The surface we are covering is a patchwork of short strands, loops and a small stretch of helix, where hydrophobic side chains sit among charged ones. It belongs to a PRC-barrel domain-containing protein from Actinoplanes solisilvae, and our binder is a nanobody. Every structure and binding effect here is a prediction, drawn from computer models of the interface rather than from measurement.

Here is the target: MRLTEIDGRRVMAAGTAVTVGRVAGVVIDPRQGIVVALRVKGAPSGDTLRWADVSGIGADAVMVASPDAVGEAVDRTAEILGTKHEFVGKRLLTDTGSDLGLVIDVAFDEQDGAVTALHTEDGRIGDADLIGCGSYGVVVRRHA

And here is the starting nanobody: EVQLVESGGGLVQAGGSLRLSCVASGITVGSSILAWYRQPPGNERDWVATISKRGTYYADSVKGRFTVSRDNAKNTLYLQMNSLEPEDTATYYCWDHKSDIWGQGTLVTVSS

Backbone model:
Amino acid sequence: MRLTEIDGRRVMAAGTAVTVGRVAGVVIDPRQGIVVALRVKGAPSGDTLRWADVSGIGADAVMVASPDAVGEAVDRTAEILGTKHEFVGKRLLTDTGSDLGLVIDVAFDEQDGAVTALHTEDGRIGDADLIGCGSYGVVVRRHA
Amino acid sequence: EVQLVESGGGLVQAGGSLRLSCVASGITVGSSILAWYRQPPGNERDWVATISKRGTYYADSVKGRFTVSRDNAKNTLYLQMNSLEPEDTATYYCWDHKSDIWGQGTLVTVSS
Repeated sequence: MRLTEIDGRRVMAAGTAVTVGRVAGVVIDPRQGIVVALRVKGAPSGDTLRWADVSGIGADAVMVASPDAVGEAVDRTAEILGTKHEFVGKRLLTDTGSDLGLVIDVAFDEQDGAVTALHTEDGRIGDADLIGCGSYGVVVRRHA
Repeated sequence: EVQLVESGGGLVQAGGSLRLSCVASGITVGSSILAWYRQPPGNERDWVATISKRGTYYADSVKGRFTVSRDNAKNTLYLQMNSLEPEDTATYYCWDHKSDIWGQGTLVTVSS
């Protein structure tokens, strides 16, 4: 699953098929290389959906048990949102100083939330671990 | 139901070592994203280490001293803590990313 594929997808409560809102972004912890939350727009209860509260990701919708799953950002998610946390539009750098291109998308596993690849204008980088994300760039360590 | 049970905490002198265990049920440790966190007395919970299929990740304060690992046959997560310092004194928790479930914690006290 890529950020550009999930963006704008409906968030729906399973029992009622009621639309709660739409995905407005993905919150990634760059130190752990995992998705910790989704950002949601148009929900009356808040703007943040924790990864643990996602009951399923389908082609047409992100499913939750109830509308209350969307709430305020707390703990690590709130900390990340207070930083320069966005990946798309930043340079991809190795920890040895090589520039691998401009990040245009991020891939993650929709089952466990692991970041699996960074997509650049020059190709897919899947053999690297996230180290950090700052205002200039996303830093990775390449596998041997 | 996901359950995580930590053990192996105790009192140790500075420079010593401990190994913490987290026995899991309701998840498969070998295919899960799992982490260790710690909460020093009177402070917030801090990230320590994470293990997934892709690798292991460490906070800067523990890198080179702590090692996270797992035993898939025992469905158990480990934290090997070497060269312990008084600043490592905390309650240590294991955490499952997918369920957002925490264990009860195990207390580690490092005396000077």

We number sequentially along each chain, without an antibody numbering scheme. Each round adds mutations to the working design, the best one so far.

We begin with T50M+S99R. The binder's Thr50, in CDR2, hydrogen-bonds to and packs against target Gln32, while Ser99, in CDR3, grazes target Ala52. Predicted affinity decreases relative to the starting design. The model finds no reliable pose. Methionine cannot reproduce threonine's hydroxyl bond, which may matter, but either mutation could be responsible.

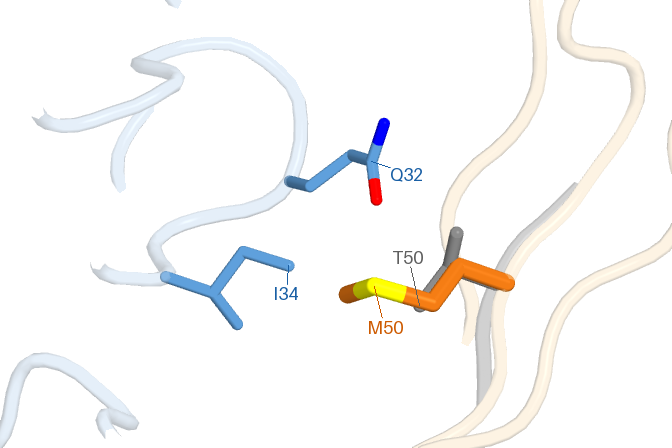
T50M beside target Gln32 and Ile34, with the old side chain in gray, the new one in orange and target residues in blue. Here and below, any dashes link polar atoms that lie close in one sampled model; the text goes by what most predictions agree on, which may be fewer bonds.

Round two is S31L, in CDR1, where the serine makes no lasting contact with the target. Predicted engagement intensifies, and this becomes the working design. Leu31 only brushes target Asp112, while the binder's Arg54 gains a hydrogen bond to the backbone of target Ala128. The benefit may be indirect, through how the loops settle.

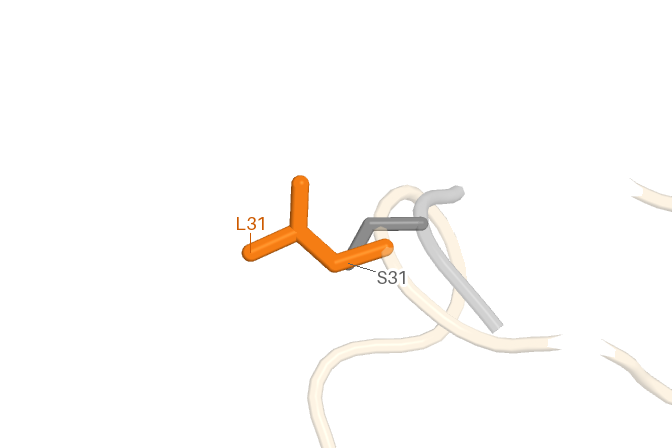
S31L, with no target residue near enough to draw.

Next comes H97M. This CDR3 histidine packs against target Ile34 and Trp51 and hydrogen-bonds to the backbone of Val35. We'd expect binding to be much weaker than the working design's. No convincing pose emerges. Methionine offers hydrophobic bulk, but the site probably wants a compact ring that also makes that hydrogen bond.

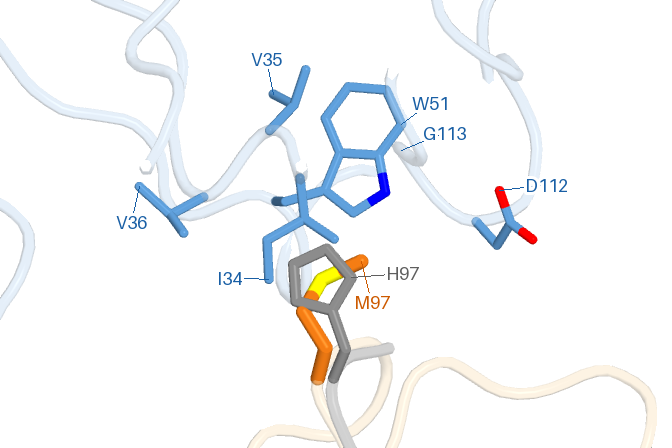
H97M among target Ile34, Val35, Val36 and Trp51.

Round four, T50A+D100V, changes Thr50, the partner of target Gln32, and CDR3's Asp100, which forms a salt bridge with target Arg50. Predicted affinity drops sharply, and the placement becomes uncertain. Neither new side chain can make its predecessor's polar interaction, and we cannot separate the two losses.

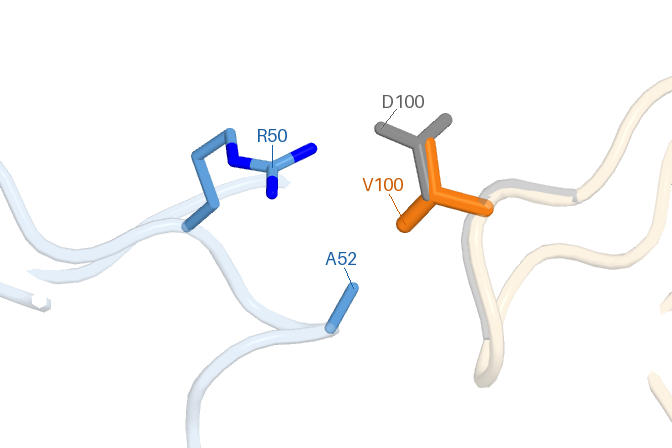
D100V, laid onto the earlier design's pose, near target Arg50 and Ala52.

Now take Y57F+D100N. Tyr57, in CDR2, rests against target Asp129, and Asp100 pairs with target Arg50. Modelled engagement wanes greatly, again without a dependable pose. Asparagine keeps aspartate's shape but loses its charge, so the salt bridge is a suspect, though the missing tyrosine hydroxyl could also contribute.

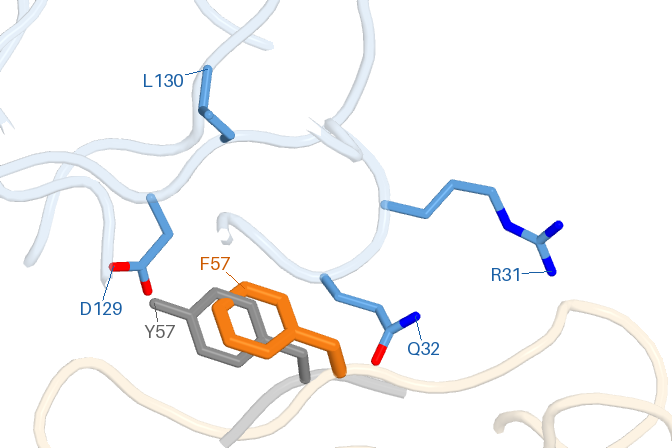
Y57F near target Arg31, Gln32, Asp129 and Leu130.

Round six is S32Q, at a CDR1 serine with no consistent target contact. We'd expect binding on par with the working design's, so we keep serine. Glutamine finds no steady partner either, and Arg54's bond to target Ala128 disappears at little apparent cost.

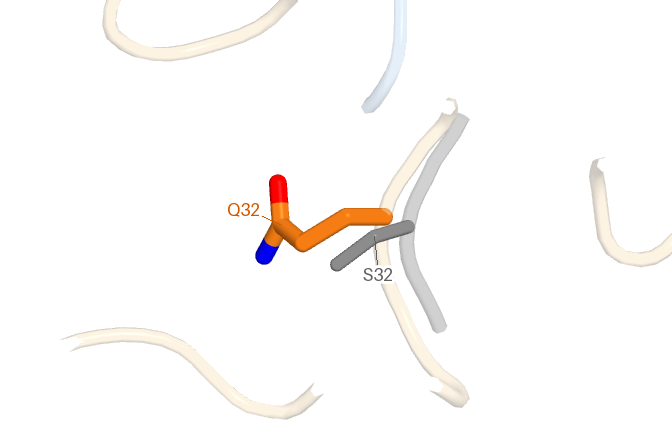
S32Q, with no target residue within drawing range.

With K98R, we change a CDR3 lysine that lightly touches target Trp51, Ala52 and Gln111. Predicted affinity decreases. Arginine does hydrogen-bond to the backbones of target Trp51 and Val54, so the contacts don't explain this result.

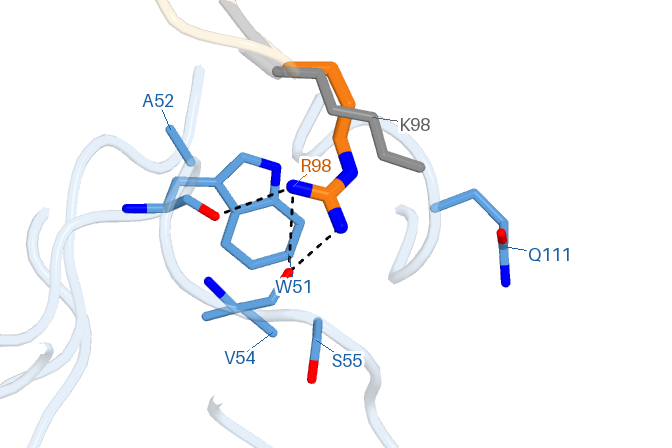
K98R near target Trp51, Ala52, Val54 and Gln111.

Round eight is I33A+H97F. CDR1's Ile33 packs against target Ile34, Asp112 and Ala114, while His97 sits against Ile34 and Trp51 and bonds to Val35. Predicted engagement falls steeply, and no pose can be trusted. Phenylalanine keeps a ring but lacks histidine's hydrogen-bonding nitrogens, a plausible cause, although alanine also removes packing.

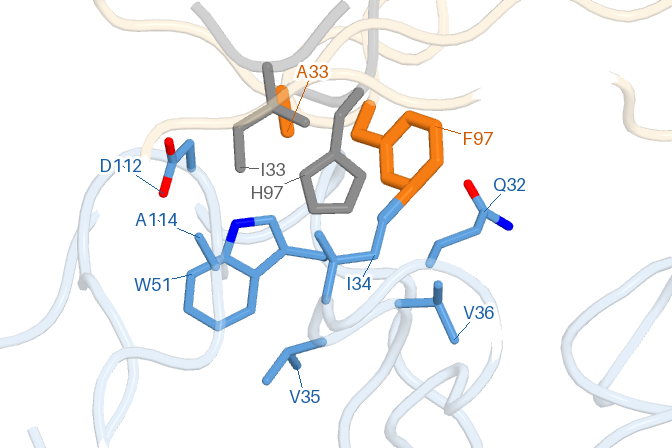
I33A+H97F around target Ile34, Val35, Trp51, Asp112 and Ala114.

Then comes L31H+H97L, replacing the leucine that brushes target Asp112 and the histidine bonded to target Val35. We'd expect far weaker binding. The model cannot settle on a pose. Leucine at 97 may share methionine's shortcoming, but the CDR1 mutation clouds the attribution.

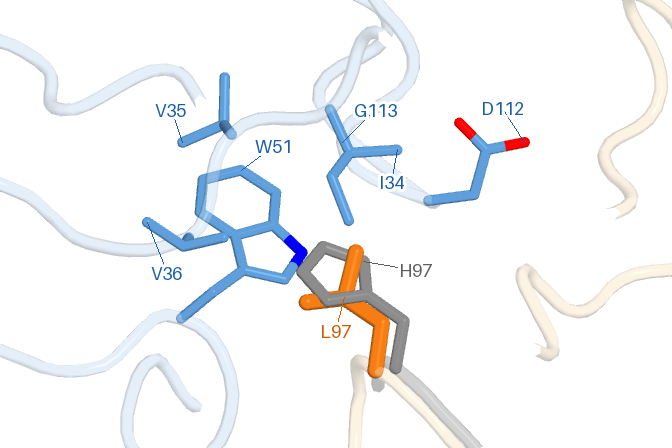
H97L among target Ile34, Val35, Val36 and Trp51.

Round ten is I33S+R54Q. Ile33 lies against target Ile34, Asp112 and Ala114. Arg54, in CDR2, packs on target Thr116 and bonds to the backbones of Val115, Thr116 and Ala128. Predicted affinity increases greatly, and we carry both mutations forward.

Ser33 packs against Asp112 and hydrogen-bonds to its side chain and backbone. Gln54 keeps the Thr116 packing and bonds to the backbones of Gly126 and Ala128. Elsewhere, Tyr57 adds packing on target Arg31 and Gly33, and Lys98 bonds to the backbone of target Val54, though the binder's Lys53 loses a salt bridge to Asp112. A small hydroxyl probably suits that acidic loop better than isoleucine does, but the credit belongs to the pair.

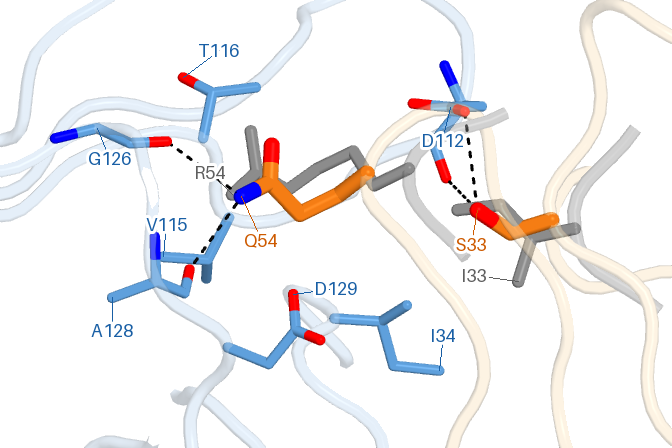
I33S+R54Q near target Asp112, Thr116, Gly126 and Ala128.

Next is A35S, where a CDR1 alanine just reaches target Gln32. Modelled engagement wanes sharply. Serine hydrogen-bonds to Gln32, and Lys53's backbone bonds to target Asp112, but the binder's Trp95 loses its packing on target Ile34, and Tyr57 its packing on Arg31. The new bonds seem to come at the expense of fit.

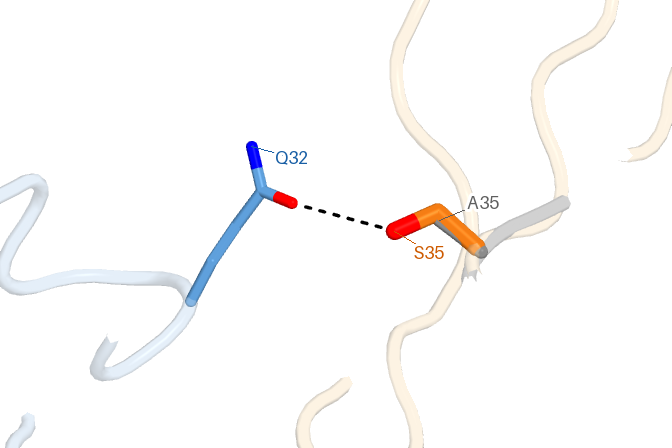
A35S beside target Gln32.

Round twelve is K98H, with the lysine now bonded to the backbones of target Trp51 and Val54. We'd expect weaker binding than the working design's. Histidine merely skims Trp51, Ala52 and Gln111, and Ser33 loses its bond to the Asp112 side chain. Reach may matter, but arginine has reach too, so the preference seems specific to lysine.

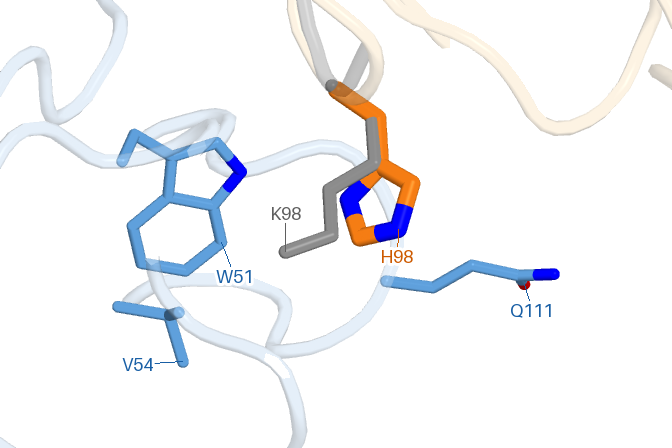
K98H near target Trp51, Val54 and Gln111.

L31S+H97Y restores the original serine where leucine brushes target Asp112, and changes the histidine lying against target Ile34 and Trp51. Predicted affinity decreases greatly, with no credible pose. Ser31 was compatible with a pose at the start, so suspicion falls on tyrosine, whose hydroxyl probably lies too far out to replace histidine's bond to Val35.

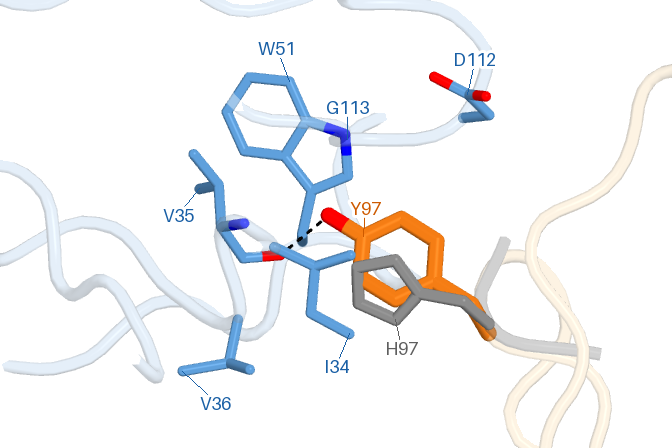
H97Y among target Ile34, Val35, Val36 and Trp51.

Round fourteen is S32L+H97V. Ser32 now grazes target Asp112, and His97 retains its packing and its Val35 bond. Predicted engagement weakens drastically, and the pose is unresolved. Valine offers neither a ring nor a polar group, which fits the pattern at 97, though Leu32 may contribute.

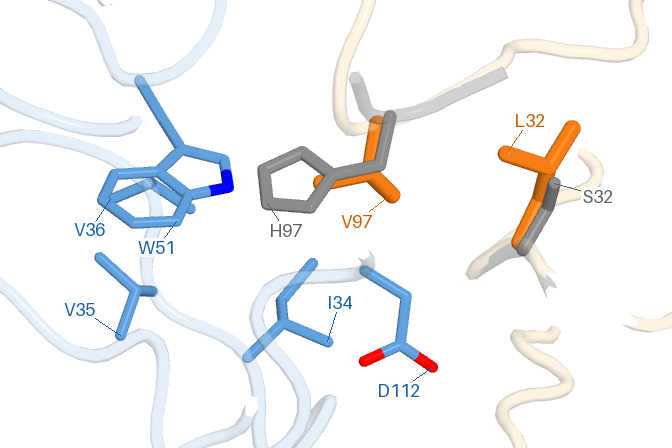
S32L+H97V around target Ile34, Val35, Trp51 and Asp112.

Now S32Q+Y57N. Ser32 lightly touches target Asp112, while Tyr57 packs across target Arg31, Gln32, Gly33 and Asp129. We'd expect stronger binding, and this becomes the working design.

Asn57 keeps the packing on target Gln32 and hydrogen-bonds to the backbones of Arg31 and Leu130. The binder's new Gln32 only skirts Gln111 and Asp112. Lys53, in CDR2, gains a bond to Gln111, plus packing and a backbone bond with Asp112, while Ser33 loses its bond to that aspartate's side chain. S32Q alone was neutral earlier, which points toward the asparagine, but the background has changed since then.

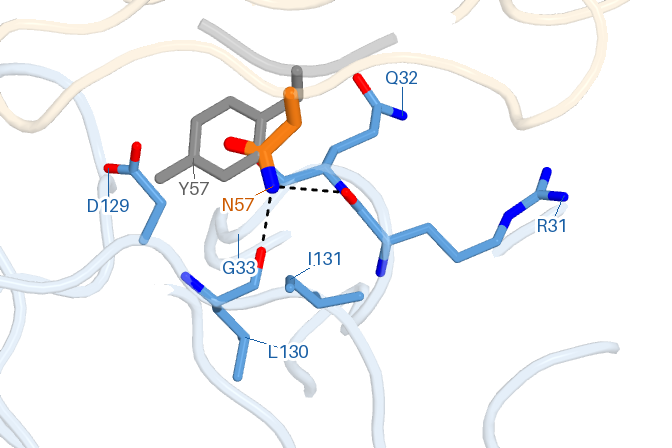
Y57N near target Arg31, Gln32, Asp129 and Leu130.

Round sixteen is S33P+G55N. Ser33 packs on target Asp112 and bonds to its backbone, and CDR2's Gly55 just touches target Asp129. Predicted affinity falls a long way. Proline packs on Ile34 and Asp112 but cannot donate a hydrogen bond, while Asn55 makes only glancing contacts. His97 gains a bond to Asp112's backbone, but Lys53 loses its salt bridge to Asp109 and its bonds to Gln111 and Asp112. Either mutation could be disturbing that network.

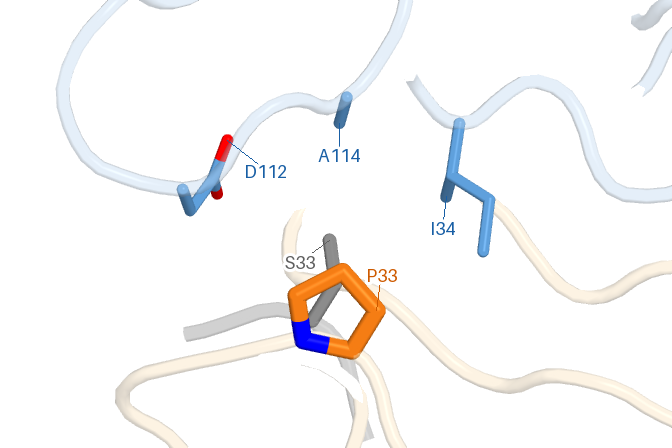
S33P near target Ile34, Asp112 and Ala114.

With L31F, we change a leucine that skims target Gln111 and Asp112. Modelled engagement persists essentially unchanged, so leucine stays. The ring packs against Gln111, but this peripheral contact apparently adds little.

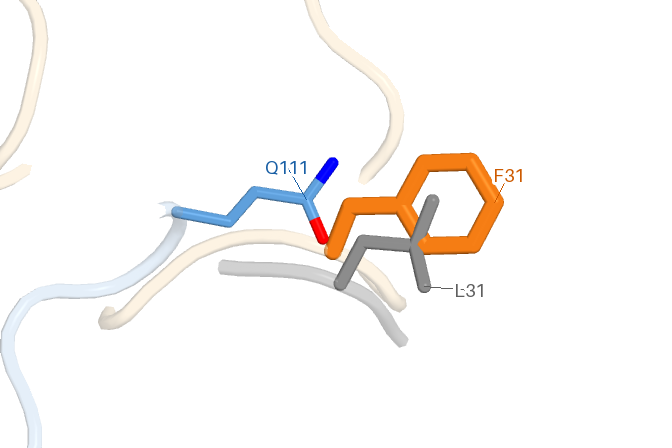
L31F beside target Gln111.

Round eighteen is S33N, at the serine nestled against target Asp112 and bonded to its backbone. We'd expect much weaker binding. Asparagine keeps that bond and packs on Ile34, and His97 gains contacts with Asp112 and Gly113. Yet Lys53 loses its hydrogen bonds to Gln111 and Asp112, along with its Asp112 packing. The larger side chain probably shifts how this loop is held.

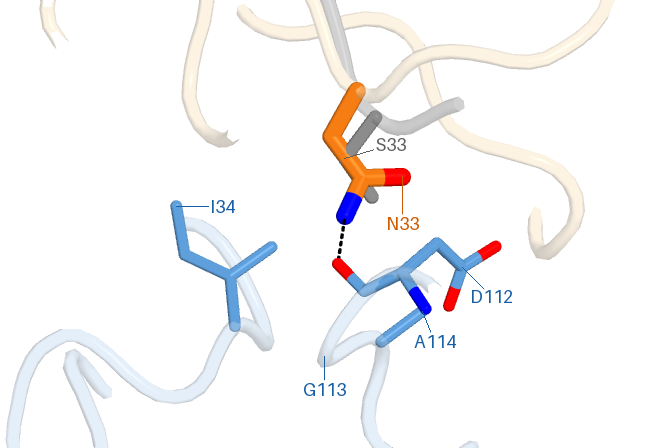
S33N near target Ile34, Asp112, Gly113 and Ala114.

Our best design, then, comes from round fifteen and carries S31L+S32Q+I33S+R54Q+Y57N. It has a confidently modelled interface and is predicted to bind far better than the start.

Its sequence is: EVQLVESGGGLVQAGGSLRLSCVASGITVGLQSLAWYRQPPGNERDWVATISKQGTNYADSVKGRFTVSRDNAKNTLYLQMNSLEPEDTATYYCWDHKSDIWGQGTLVTVSS

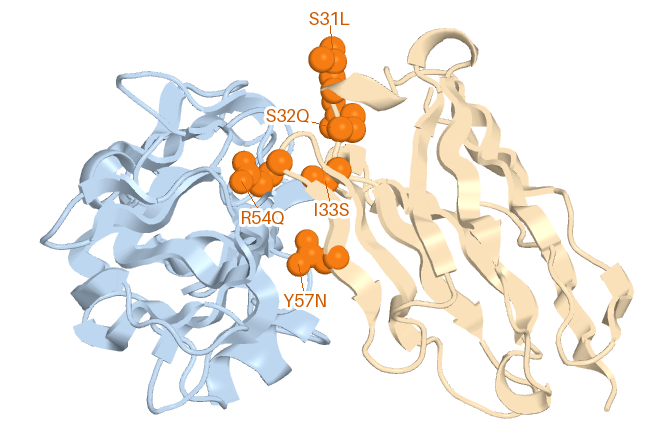
The whole final complex, with the target pale blue, the binder pale orange and side chains that differ from the start as orange spheres.

So what does this target want? The predictions favor histidine at binder position 97, packing on target Ile34, Val36 and Trp51 while bonding to the Val35 backbone. They favor a small serine at 33, with Lys53 holding the loop from target Asp109 to Asp112, and neutral amides at 54 and 57 that reach target backbone. They also support keeping Thr50 against target Gln32 and Asp100 against target Arg50, although those were only changed alongside other mutations. Tyr37 and Trp47 on target Gln32, and Trp95 on Ile34, complete the modelled interface but go untested, as does Lys53 itself.

Leucine or phenylalanine serves at 31, alanine is preferred at 35, and lysine at 98. The predictions argue against replacing His97, enlarging Ser33, or adding a hydrogen bond that costs the packing around it.